The starting design is a nanobody modelled against human FERM and PDZ domain-containing protein 2 (FRMPD2).

Target sequence: RDLCVVLLNGQHLEVKCDVESTVGAVFNAVTSFANLEELTYFGLAYMKSKEFFFLDSETRLCKIAPEGWREQPQKTSMNTFTLFLRIKFFVSHYGLLQHSLTRHQFYLQLRKDILEERLYCNEEILLQLGVLALQAEFGNYPKEQVESKPYFHVEDYIPASLIERMTALRVQVEVSEMHRLSSALWGEDAELKFLRVTQQLPEYGVLVHQVFSEKRRPEEEMALGICAKGVIVYEVKNNSRIAMLRFQWRETGKISTYQKKFTITSSVTGKKHTFVTDSAKTSKYLLDLCSAQHGFNAQMG

Starting binder sequence: EVQLVESGGGLVQPGGSLTLSCAASGFTFSDYALAWYRQAPGKKRELVAGITSGGSTVYMDSVKGRFTISRDNAKNSVYLQMNSLRAEDTAVYYCAKEFGYDYLTEGYYFDYWGQGTLVTVSS

Computed backbone of the complex, before any changes:
């Protein structure tokens, strides 16, 4: 059977597997192909509603595959089974990563998360990050550049929402001017500065998942941000999220689930905070993700 | 609806062996930790053994080396192999399913849904 894995560089890797294969077997094949050695930060995920859900290595592929994948040995465009190689655990400083290839993967995912608006920051930082990505790819501003001829597509460096607010022309002009005035910075050095900027963002390394208020207004959308430092509770309005509560792990007493409900109990106040998810499986996933992130935080010291 | 049905209890002589079984339904069995608890007459329920979804096990000190917890995800079942039984092992044994995670103790905690199975160790 065929499985597609999307790598962080955008490459789509076809993996041949048995219907009895596990996620772990696919992960090993993919990471070996990509020459990754620092594997503890990575996992395989599926996408649902623009959110990534990480899979346990013991999970059998037939349990998560689309309908008909098991019965049809020949690949069709309609029955494509796709997984994503993603970073699950984010180090606090890129210097803790031992291999340049690992730092490059962090750069690629953070750049993609900025462009796809999974990681938010203000307009000034968005422009700065776009210029750093240009420097990583092109180095210095092109000396032979004709001012009216763009050397890059703004959509590859700046999120669509900012392009819409500023217009594509203004973005192109501002990014080009910032690139022209920037000090020489190339390849990996530009990527490292990109990492340095992004690791200071409030939502760096935060895995965000949609939840809902337990209250009578089921349309009140919320989100949980789960990361190495703890849990963030967001209110979501008009595709914008605002942090309402933060729980460091030392402030977290218990996490429990009951059917679709996910409950955090504060160890400081004793208060319980309950959220509704779309299924018992999602509630259990969020509990397990919290435990994994807490364990990672303890290892980071 | 979660159901846990224990079986395999009975009367056994000191030094004997029993295997307890727990059939589970109403949840995705492979996703959750399971545990065995016991309650002797006049005493509080206590954790005997636990097993995570990944197969890692824990045991109370007094049963270490004598009891073995295991799970079969294909049969939605958890087992407790009890060897070298002693009079103090006499109790009602309960199967339990993970309810949540306790960050102070850094472990899962459990809830009981079964009626239990009686183990009596006497000459």
């Amino acid at each position: 059977r065929d499985l597609c894995v999307v790598l962080l560089n955008g490459q789509h890797l076809e993996v041949k597997c048995d219907v009895e294969s596990t996620v772990g077997a696919v992960f090993n094949a993919v990471t070996s192909f990509a020459n990754l050695e620092e594997l503890t930060y990575f996992g395989l995920a599926y996408m649902k509603s623009k959110e990534f859900f990480f899979l346990d290595s013991e999970t059998r592929l037939c349990k998560i595959a689309p309908e008909g994948w098991r019965e049809q040995p020949q690949k069709t465009s309609m029955n494509t089974f796709t997984l994503f190689l993603r970073i699950k655990f984010f180090v606090s400083h890129y210097g803790l990563l031992q291999h340049s290839l690992t730092r490059h993967q962090f750069y690629l995912q953070l750049r993609k998360d900025i462009l796809e608006e999974r990681l938010y920051c203000n307009e000034e930082i968005l422009l700065q990050l776009g210029v750093l990505a240009l420097q990583a790819e092109f180095g210095n501003y092109p000396k032979e550049q004709v001012e009216s001829k763009p050397y890059f597509h703004v959509e590859d460096y700046i999120p669509a929402s900012l392009i819409e607010r500023m217009t594509a022309l203004r973005v192109q002009v501002e990014v080009s001017e910032m690139h022209r005035l920037s000090s020489a910075l190339w390849g990996e050095d530009a990527e490292l500065k990109f990492l340095r900027v992004t690791q200071q963002l409030p939502e760096y390394g935060v895995l965000v998942h949609q939840v809902f208020s337990e209250k009578r207004r089921p349309e009140e959308e919320m989100a949980l941000g789960i990361c190495a430092k703890g849990v963030i509770v967001y209110e979501v309005k008009n595709n914008s999220r605002i942090a309402m509560l933060r729980f460091q792990w030392r402030e977290t007493g218990k996490i429990s689930t009951y059917q679709k409900k996910f409950t955090i109990t504060s160890s400081v106040t004793g208060k319980k905070h309950t959220f509704v998810t779309d299924s018992a499986k999602t509630s259990k996933y969020l509990l397990d993700l919290c435990s994994a992130q807490h364990g990672f935080n303890a290892q980071m010291g | 609806e979660v159901q846990l049905v224990e079986s395999g209890g009975g009367l056994v002589q000191p030094g004997g062996s029993l295997t307890l079984s727990c059939a589970a339904s109403g949840f995705t069995f492979s996703d959750y930790a399971l545990a065995w608890y016991r309650q002797a007459p006049g005493k509080k329920r206590e954790l005997v053994a636990g097993i995570t979804s990944g197969g890692s096990t824990v045991y109370m000190d007094s049963v270490k080396g004598r009891f073995t917890i295991s799970r079969d995800n294909a049969k939605n079942s958890v087992y407790l192999q009890m060897n070298s039984l002693r009079a103090e092992d006499t109790a009602v044994y309960y199967c339990a399913k993970e309810f949540g995670y306790d960050y102070l103790t850094e472990g899962y905690y459990f809830d009981y849904w079964g009626q239990g199975t009686l183990v009596t160790v006497s000459s």

All structures and binding outcomes here are computed, not measured. Residues are numbered sequentially along each chain, not by an antibody scheme.

The binder's CDR3 loop runs along a target strand, with F99, Y101 and Y103 making backbone hydrogen bonds to target T257, I255 and G253. On a nearby helix, target K281 and K284 form salt bridges with binder D31 and E98. This design is the first running best.

## Design 1

Problem: Binder Y103 lies against target W249, H294 and the stretch from T252 to I255. Binder E106 also touches target H294, while G107 has no steady partner. Is the Y103S, E106G, G107S variant predicted to out-bind the running best?

Solution: No, it falls short. The binder shifts pose, and its S103 bonds to target T257 and rests against Y258. Serine may be too small to anchor the loop where the ring sat, though the other swaps could contribute.

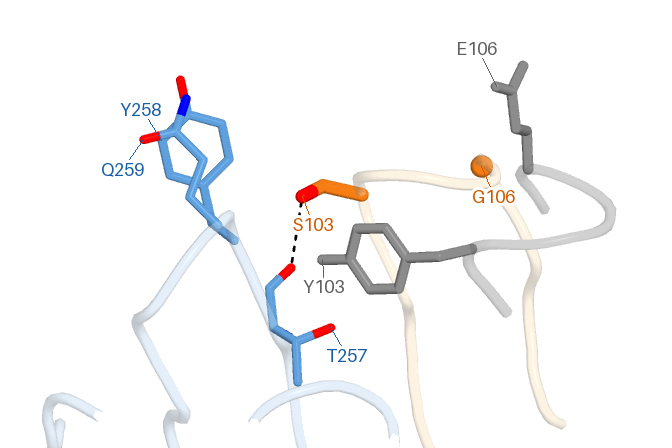
Y103S and E106G with target T257, Y258 and Q259, the old binder overlaid on the new pose (old side chains gray, new orange, target residues blue). The close-ups each come from a single predicted structure, whose polar contacts are dashed; the description keeps to bonds found in a majority of the models.

## Design 2

Problem: Y103S and E106G again replace side chains touching target H294, while G107K adds a charge at a position with no steady contact. Is this variant predicted to be the better binder?

Solution: No, it is predicted to be far worse. The binder cannot be placed reliably, so no contacts explain the loss. Only position 107 differs from design 1, suggesting that lysine suits this loop less than serine does.

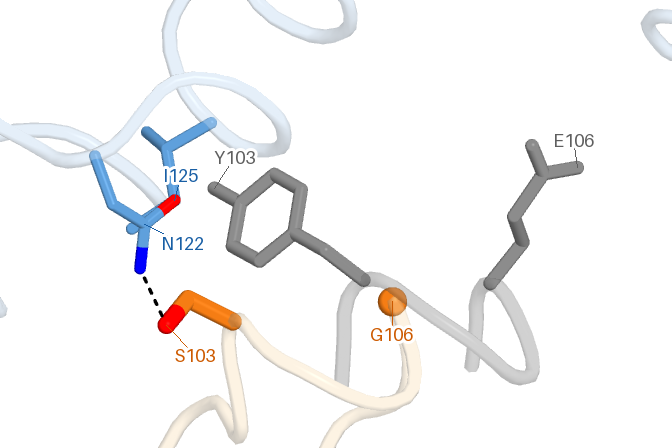
Y103S and E106G with target N122 and I125, the old binder overlaid on the new pose.

## Design 3

Problem: Binder D31 pairs with target K281 and hydrogen-bonds to K284, while binder Y101 bonds to the backbone of target I255. Do D31Y and Y101Q improve predicted binding?

Solution: No, it becomes far worse, and no trustworthy pose emerges. Losing a salt bridge, an aromatic ring or both could be responsible.

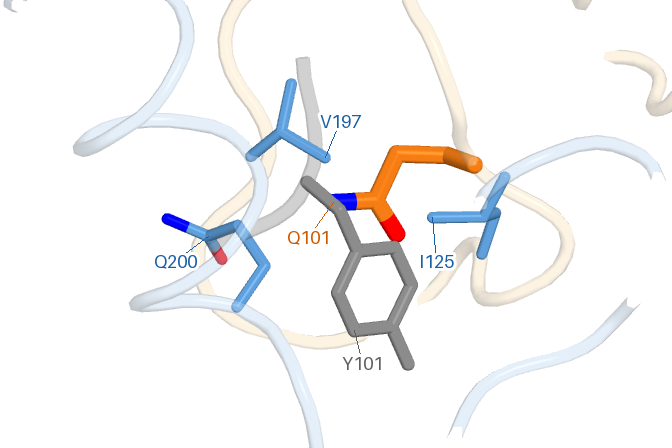
Y101Q with target I125, V197 and Q200, the old binder overlaid on the new pose.

## Design 4

Problem: Y103T replaces the ring beside target W249, E106G removes a side chain touching target H294, and G107T alters a position with no steady partner. Is this variant predicted to be a poorer binder than the running best?

Solution: No, it is predicted to be better, and it becomes the running best. Binder T103 fits against target W249, T252 and H294 and hydrogen-bonds to the backbone of W249 and G253. Binder Y101 now reaches target L287 and S291 and bonds to H294. Since design 1 also has E106G, the threonines make the difference between the two, perhaps because a branched residue at 103 fills space that serine cannot.

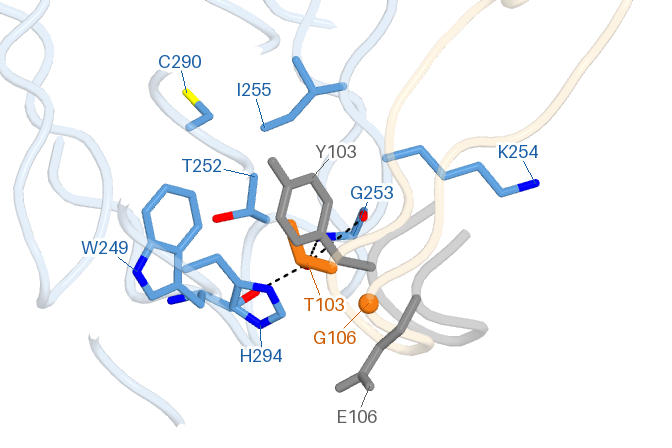
Y103T and E106G with target W249, T252, G253 and H294.

## Design 5

Problem: Binder F99 leans on target S256, T103 sits between target W249 and H294, and L104 touches target R250. Is predicted binding enhanced by F99T, T103I and L104S?

Solution: Yes, and all three swaps are carried forward. Binder T99 keeps the backbone bond to target T257, and S104 only grazes target G253. Binder I103 lies against target W249, T252, G253 and H294, while Y101 loses touch with target L287. Threonine's side-chain hydrogen bonds at 103 therefore seem dispensable, and a branched hydrocarbon may suit the spot, though no swap is isolated.

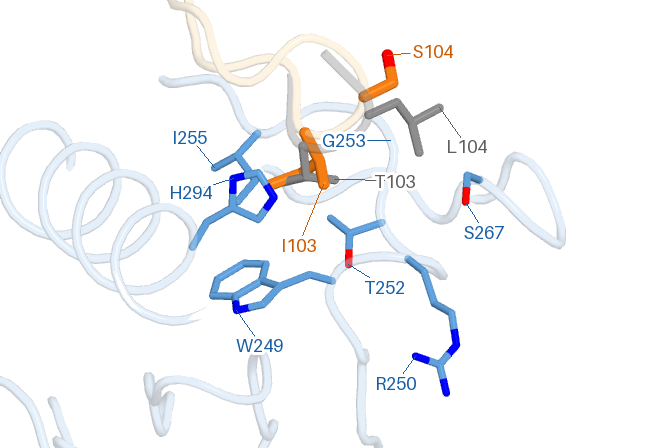
T103I and L104S with target W249, R250, T252, G253 and H294.

## Design 6

Problem: Binder T99 bonds to target T257, I103 nestles by target W249 and H294, and S104 grazes target G253. Would T99F, I103S and S104Y be worth keeping for predicted binding?

Solution: No, it declines sharply. In a changed pose, binder F99 takes the site by target W249 and H294, S103 bonds to target T257, and Y104 finds no steady partner. With isoleucine gone, phenylalanine probably claims the hydrophobic site and rearranges the strand pairing.

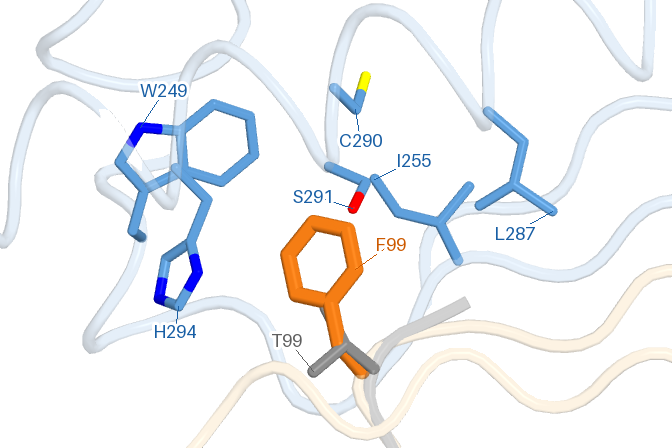
T99F with target W249, I255, L287 and H294, the old binder overlaid on the new pose.

## Design 7

Problem: T99F, I103S and S104M replace the same binder residues, which sit by target T257, W249 and G253 respectively. Is this variant expected to out-bind the running best?

Solution: No, it falls far short. Binder F99 and S103 relocate as in design 6, and M104 touches target Q259. Seeing this shift with two different residues at 104 points to the shared swaps as the cause.

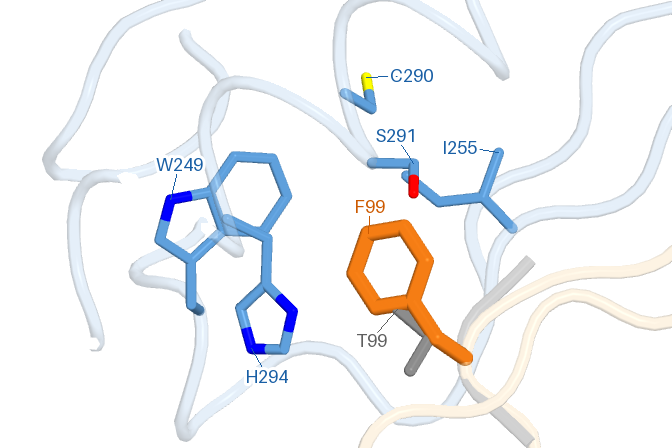
T99F with target W249, I255, C290 and H294, the old binder overlaid on the new pose.

## Design 8

Problem: Binder S30 and A33, in CDR1, make no lasting contact with the target. Is the S30D, A33R variant predicted to be the better binder?

Solution: Yes, slightly, and it becomes the running best. Binder R33 forms a salt bridge with target D288, and D30 brushes target K63. Binder G54 gains a backbone bond to target E58, and E98 settles against target K284. The new bridge plausibly helps, with repulsion between binder R33 and target K284 perhaps limiting the gain.

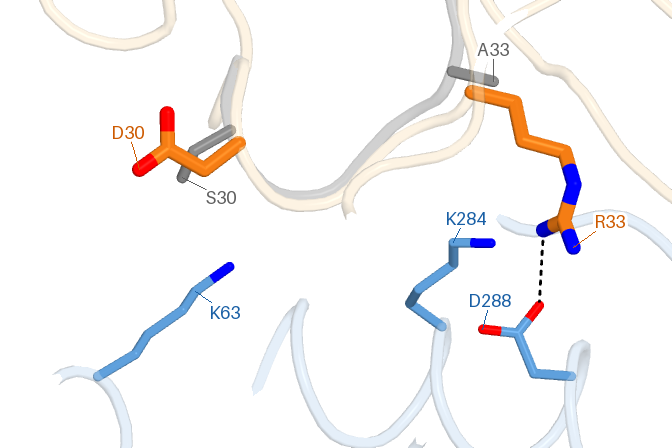
A33R and S30D with target K63, K284 and D288.

## Design 9

Problem: Binder S53, in CDR2, has no steady partner, and T99 holds target T257 through its backbone. Do S53H and T99V improve predicted binding?

Solution: No, it stays about the same, and neither swap is kept. Binder H53 touches target D56, E58 and T59, hydrogen-bonding to D56, with no evident net benefit. Binder V99 keeps the backbone bond, which needs no side-chain hydroxyl.

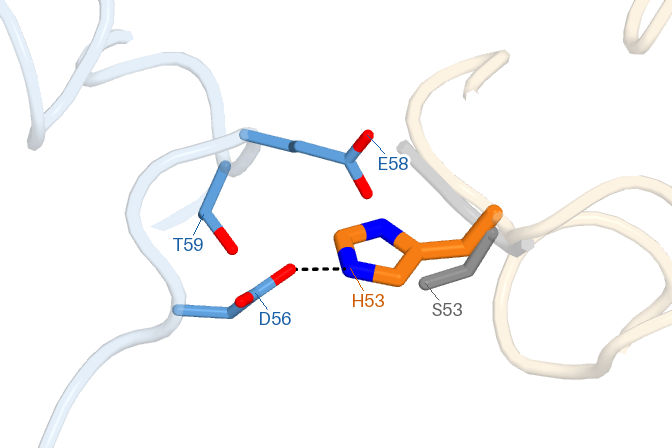
S53H with target D56, E58 and T59.

## Design 10

Problem: Binder G54 makes a backbone hydrogen bond to target E58. Is the G54R variant predicted to be a poorer binder than the running best?

Solution: No, it comes out equivalent and is not adopted. Binder R54 forms a salt bridge with target D56, touches E58 and bonds to T59, but binder T52 loses its bond to target E58. That loss and the cost of stripping water from charged groups may cancel the gains.

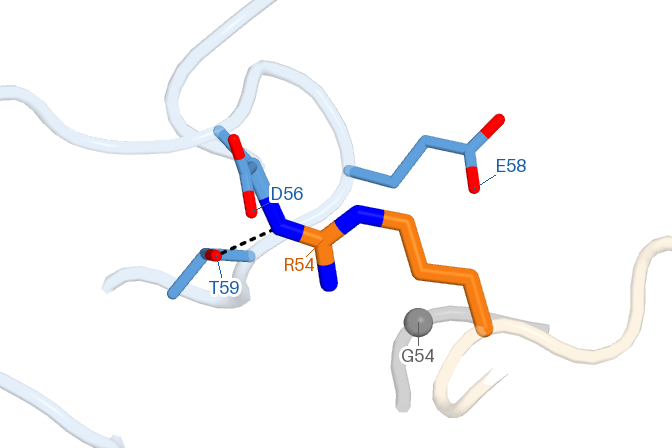
G54R with target D56, E58 and T59.

## Design 11

Problem: Binder T28 and G50 have no steady contacts, and D30 brushes target K63. Is predicted binding enhanced by T28D, D30S and G50A?

Solution: Yes, and this becomes the running best. Binder D28 just reaches target K281, S30 brushes target K63, and A50 has no steady partner. Elsewhere, binder D31 gains a salt bridge with target K63 and Y112 meets target Y258, while binder T52 and G54 lose their bonds to target E58. Moving the negative charge may align CDR1 better with the lysines, though G50A could also act indirectly.

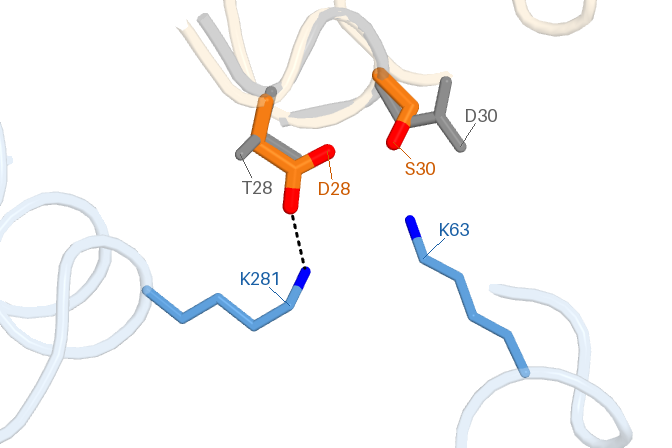
T28D and D30S with target K63 and K281.

## Design 12

Problem: Binder Y101 currently lies against target L287, S291 and H294 and hydrogen-bonds to H294. Binder Y112 rests on target Y258. Would Y101T and Y112R be worth keeping for predicted binding?

Solution: No, it drops steeply. Binder T101 retains only the backbone bond to target I255, R112 has no steady contact, and Y108 loses touch with target L287. Threonine seems too short to reach the helix, though either lost ring could matter.

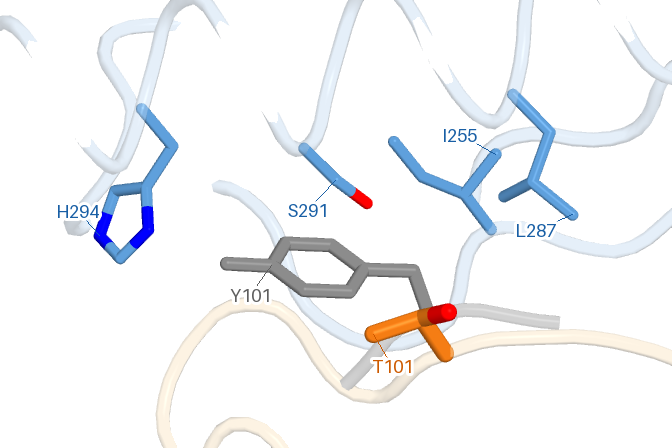
Y101T with target I255, L287, S291 and H294.

## Design 13

Problem: Binder D28, G54 and S104 lightly touch target K281, E58 and G253 respectively. Is the D28T, G54S, S104E variant expected to out-bind the running best?

Solution: No, it ties and is not kept. Binder S54 rests on target E58, T28 loses contact, and E104 stays marginal. Binder D31 loses both salt bridges, suggesting that they are either dispensable or compensated here.

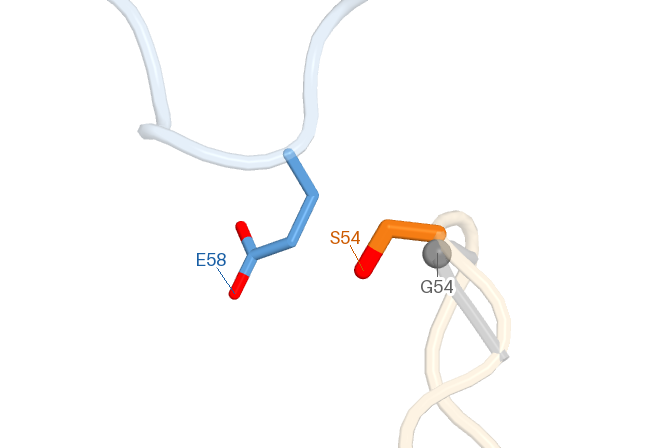
G54S with target E58.

## Design 14

Problem: Binder T99 bonds to target T257, Y101 covers target L287, S291 and H294, and I103 fills the site by target W249. Is the T99M, Y101R, I103N variant predicted to be the better binder?

Solution: No, it is predicted to be far worse, although the backbone pairing survives. Binder M99 touches target S256, and R101 bonds to target S291 but misses L287 and H294. Binder N103 bonds to target T252 but leaves W249. The new polar bonds probably cannot replace the lost aromatic and hydrophobic packing.

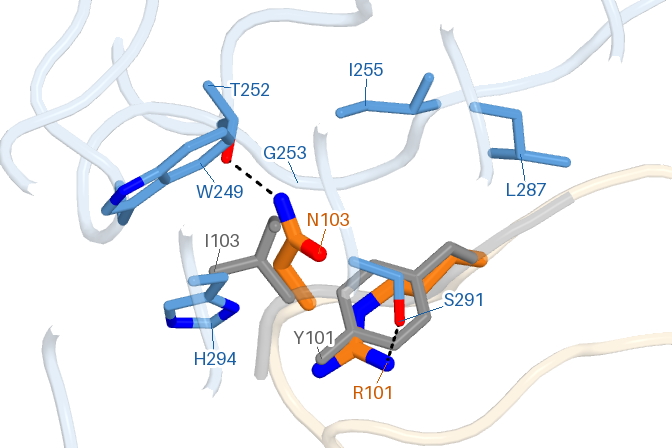
Y101R and I103N with target W249, T252, L287, S291 and H294.

## Design 15

Problem: Binder S104 only skims target G253. Does S104E alone improve predicted binding?

Solution: No, it stays about the same, and serine is retained. Glutamate also just skims target G253, so its side chain likely points toward solvent.

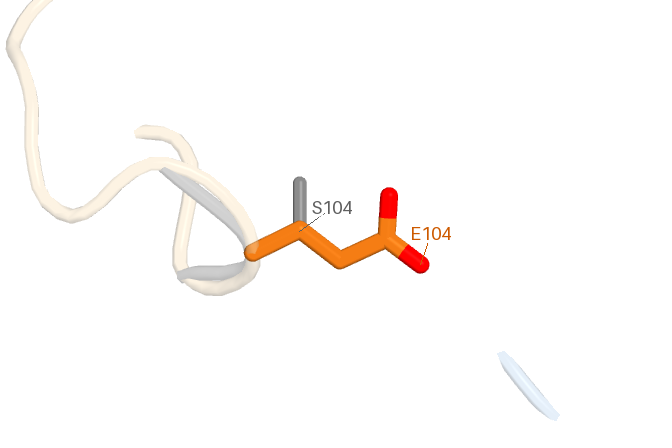
S104E, with no target residue close enough to be drawn.

## What the predictions favor

The best overall is design 11, predicted to bind far better than the start and with a confidently modelled interface. It carries T28D, A33R, G50A, F99T, Y103I, L104S, E106G and G107T.

Final binder sequence: EVQLVESGGGLVQPGGSLTLSCAASGFDFSDYRLAWYRQAPGKKRELVAAITSGGSTVYMDSVKGRFTISRDNAKNSVYLQMNSLRAEDTAVYYCAKETGYDISTGTYYFDYWGQGTLVTVSS

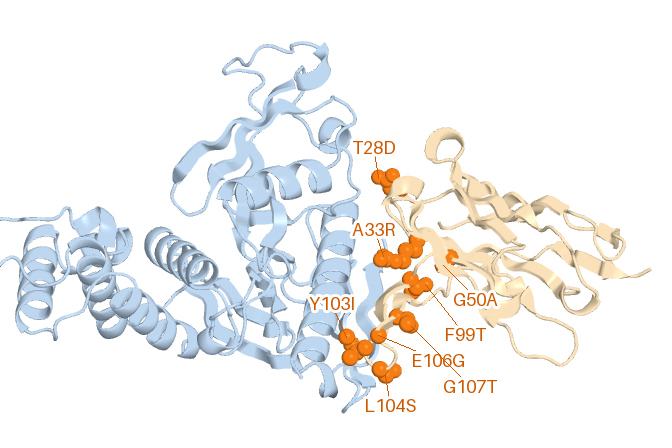
The final complex, with the target pale blue, the binder pale orange and side chains that differ from the start as orange spheres.

The predictions favor a CDR3 whose positions 99, 101 and 103 pair with the backbone of target T257, I255 and G253. Threonine or valine appears sufficient at 99. Tyrosine at 101 reaches target L287, S291 and H294, with binder Y108 covering the same helix. At 103, a branched side chain such as isoleucine or threonine suits the site by target W249 and H294. Most of these preferences are inferred from grouped swaps.

Around this core, the favored design matches charges: binder D31 with target K63 and K281, binder E98 with target K284, and binder R33 with target D288. Extra CDR2 contacts near target D56 and E58 bring no clear predicted gain, nor does glutamate at binder 104.

The predictions disfavor designs that give up binder Y101 or put serine or asparagine at 103. Serine at 103 together with phenylalanine at 99 changes or unsettles the pose in every design that has both.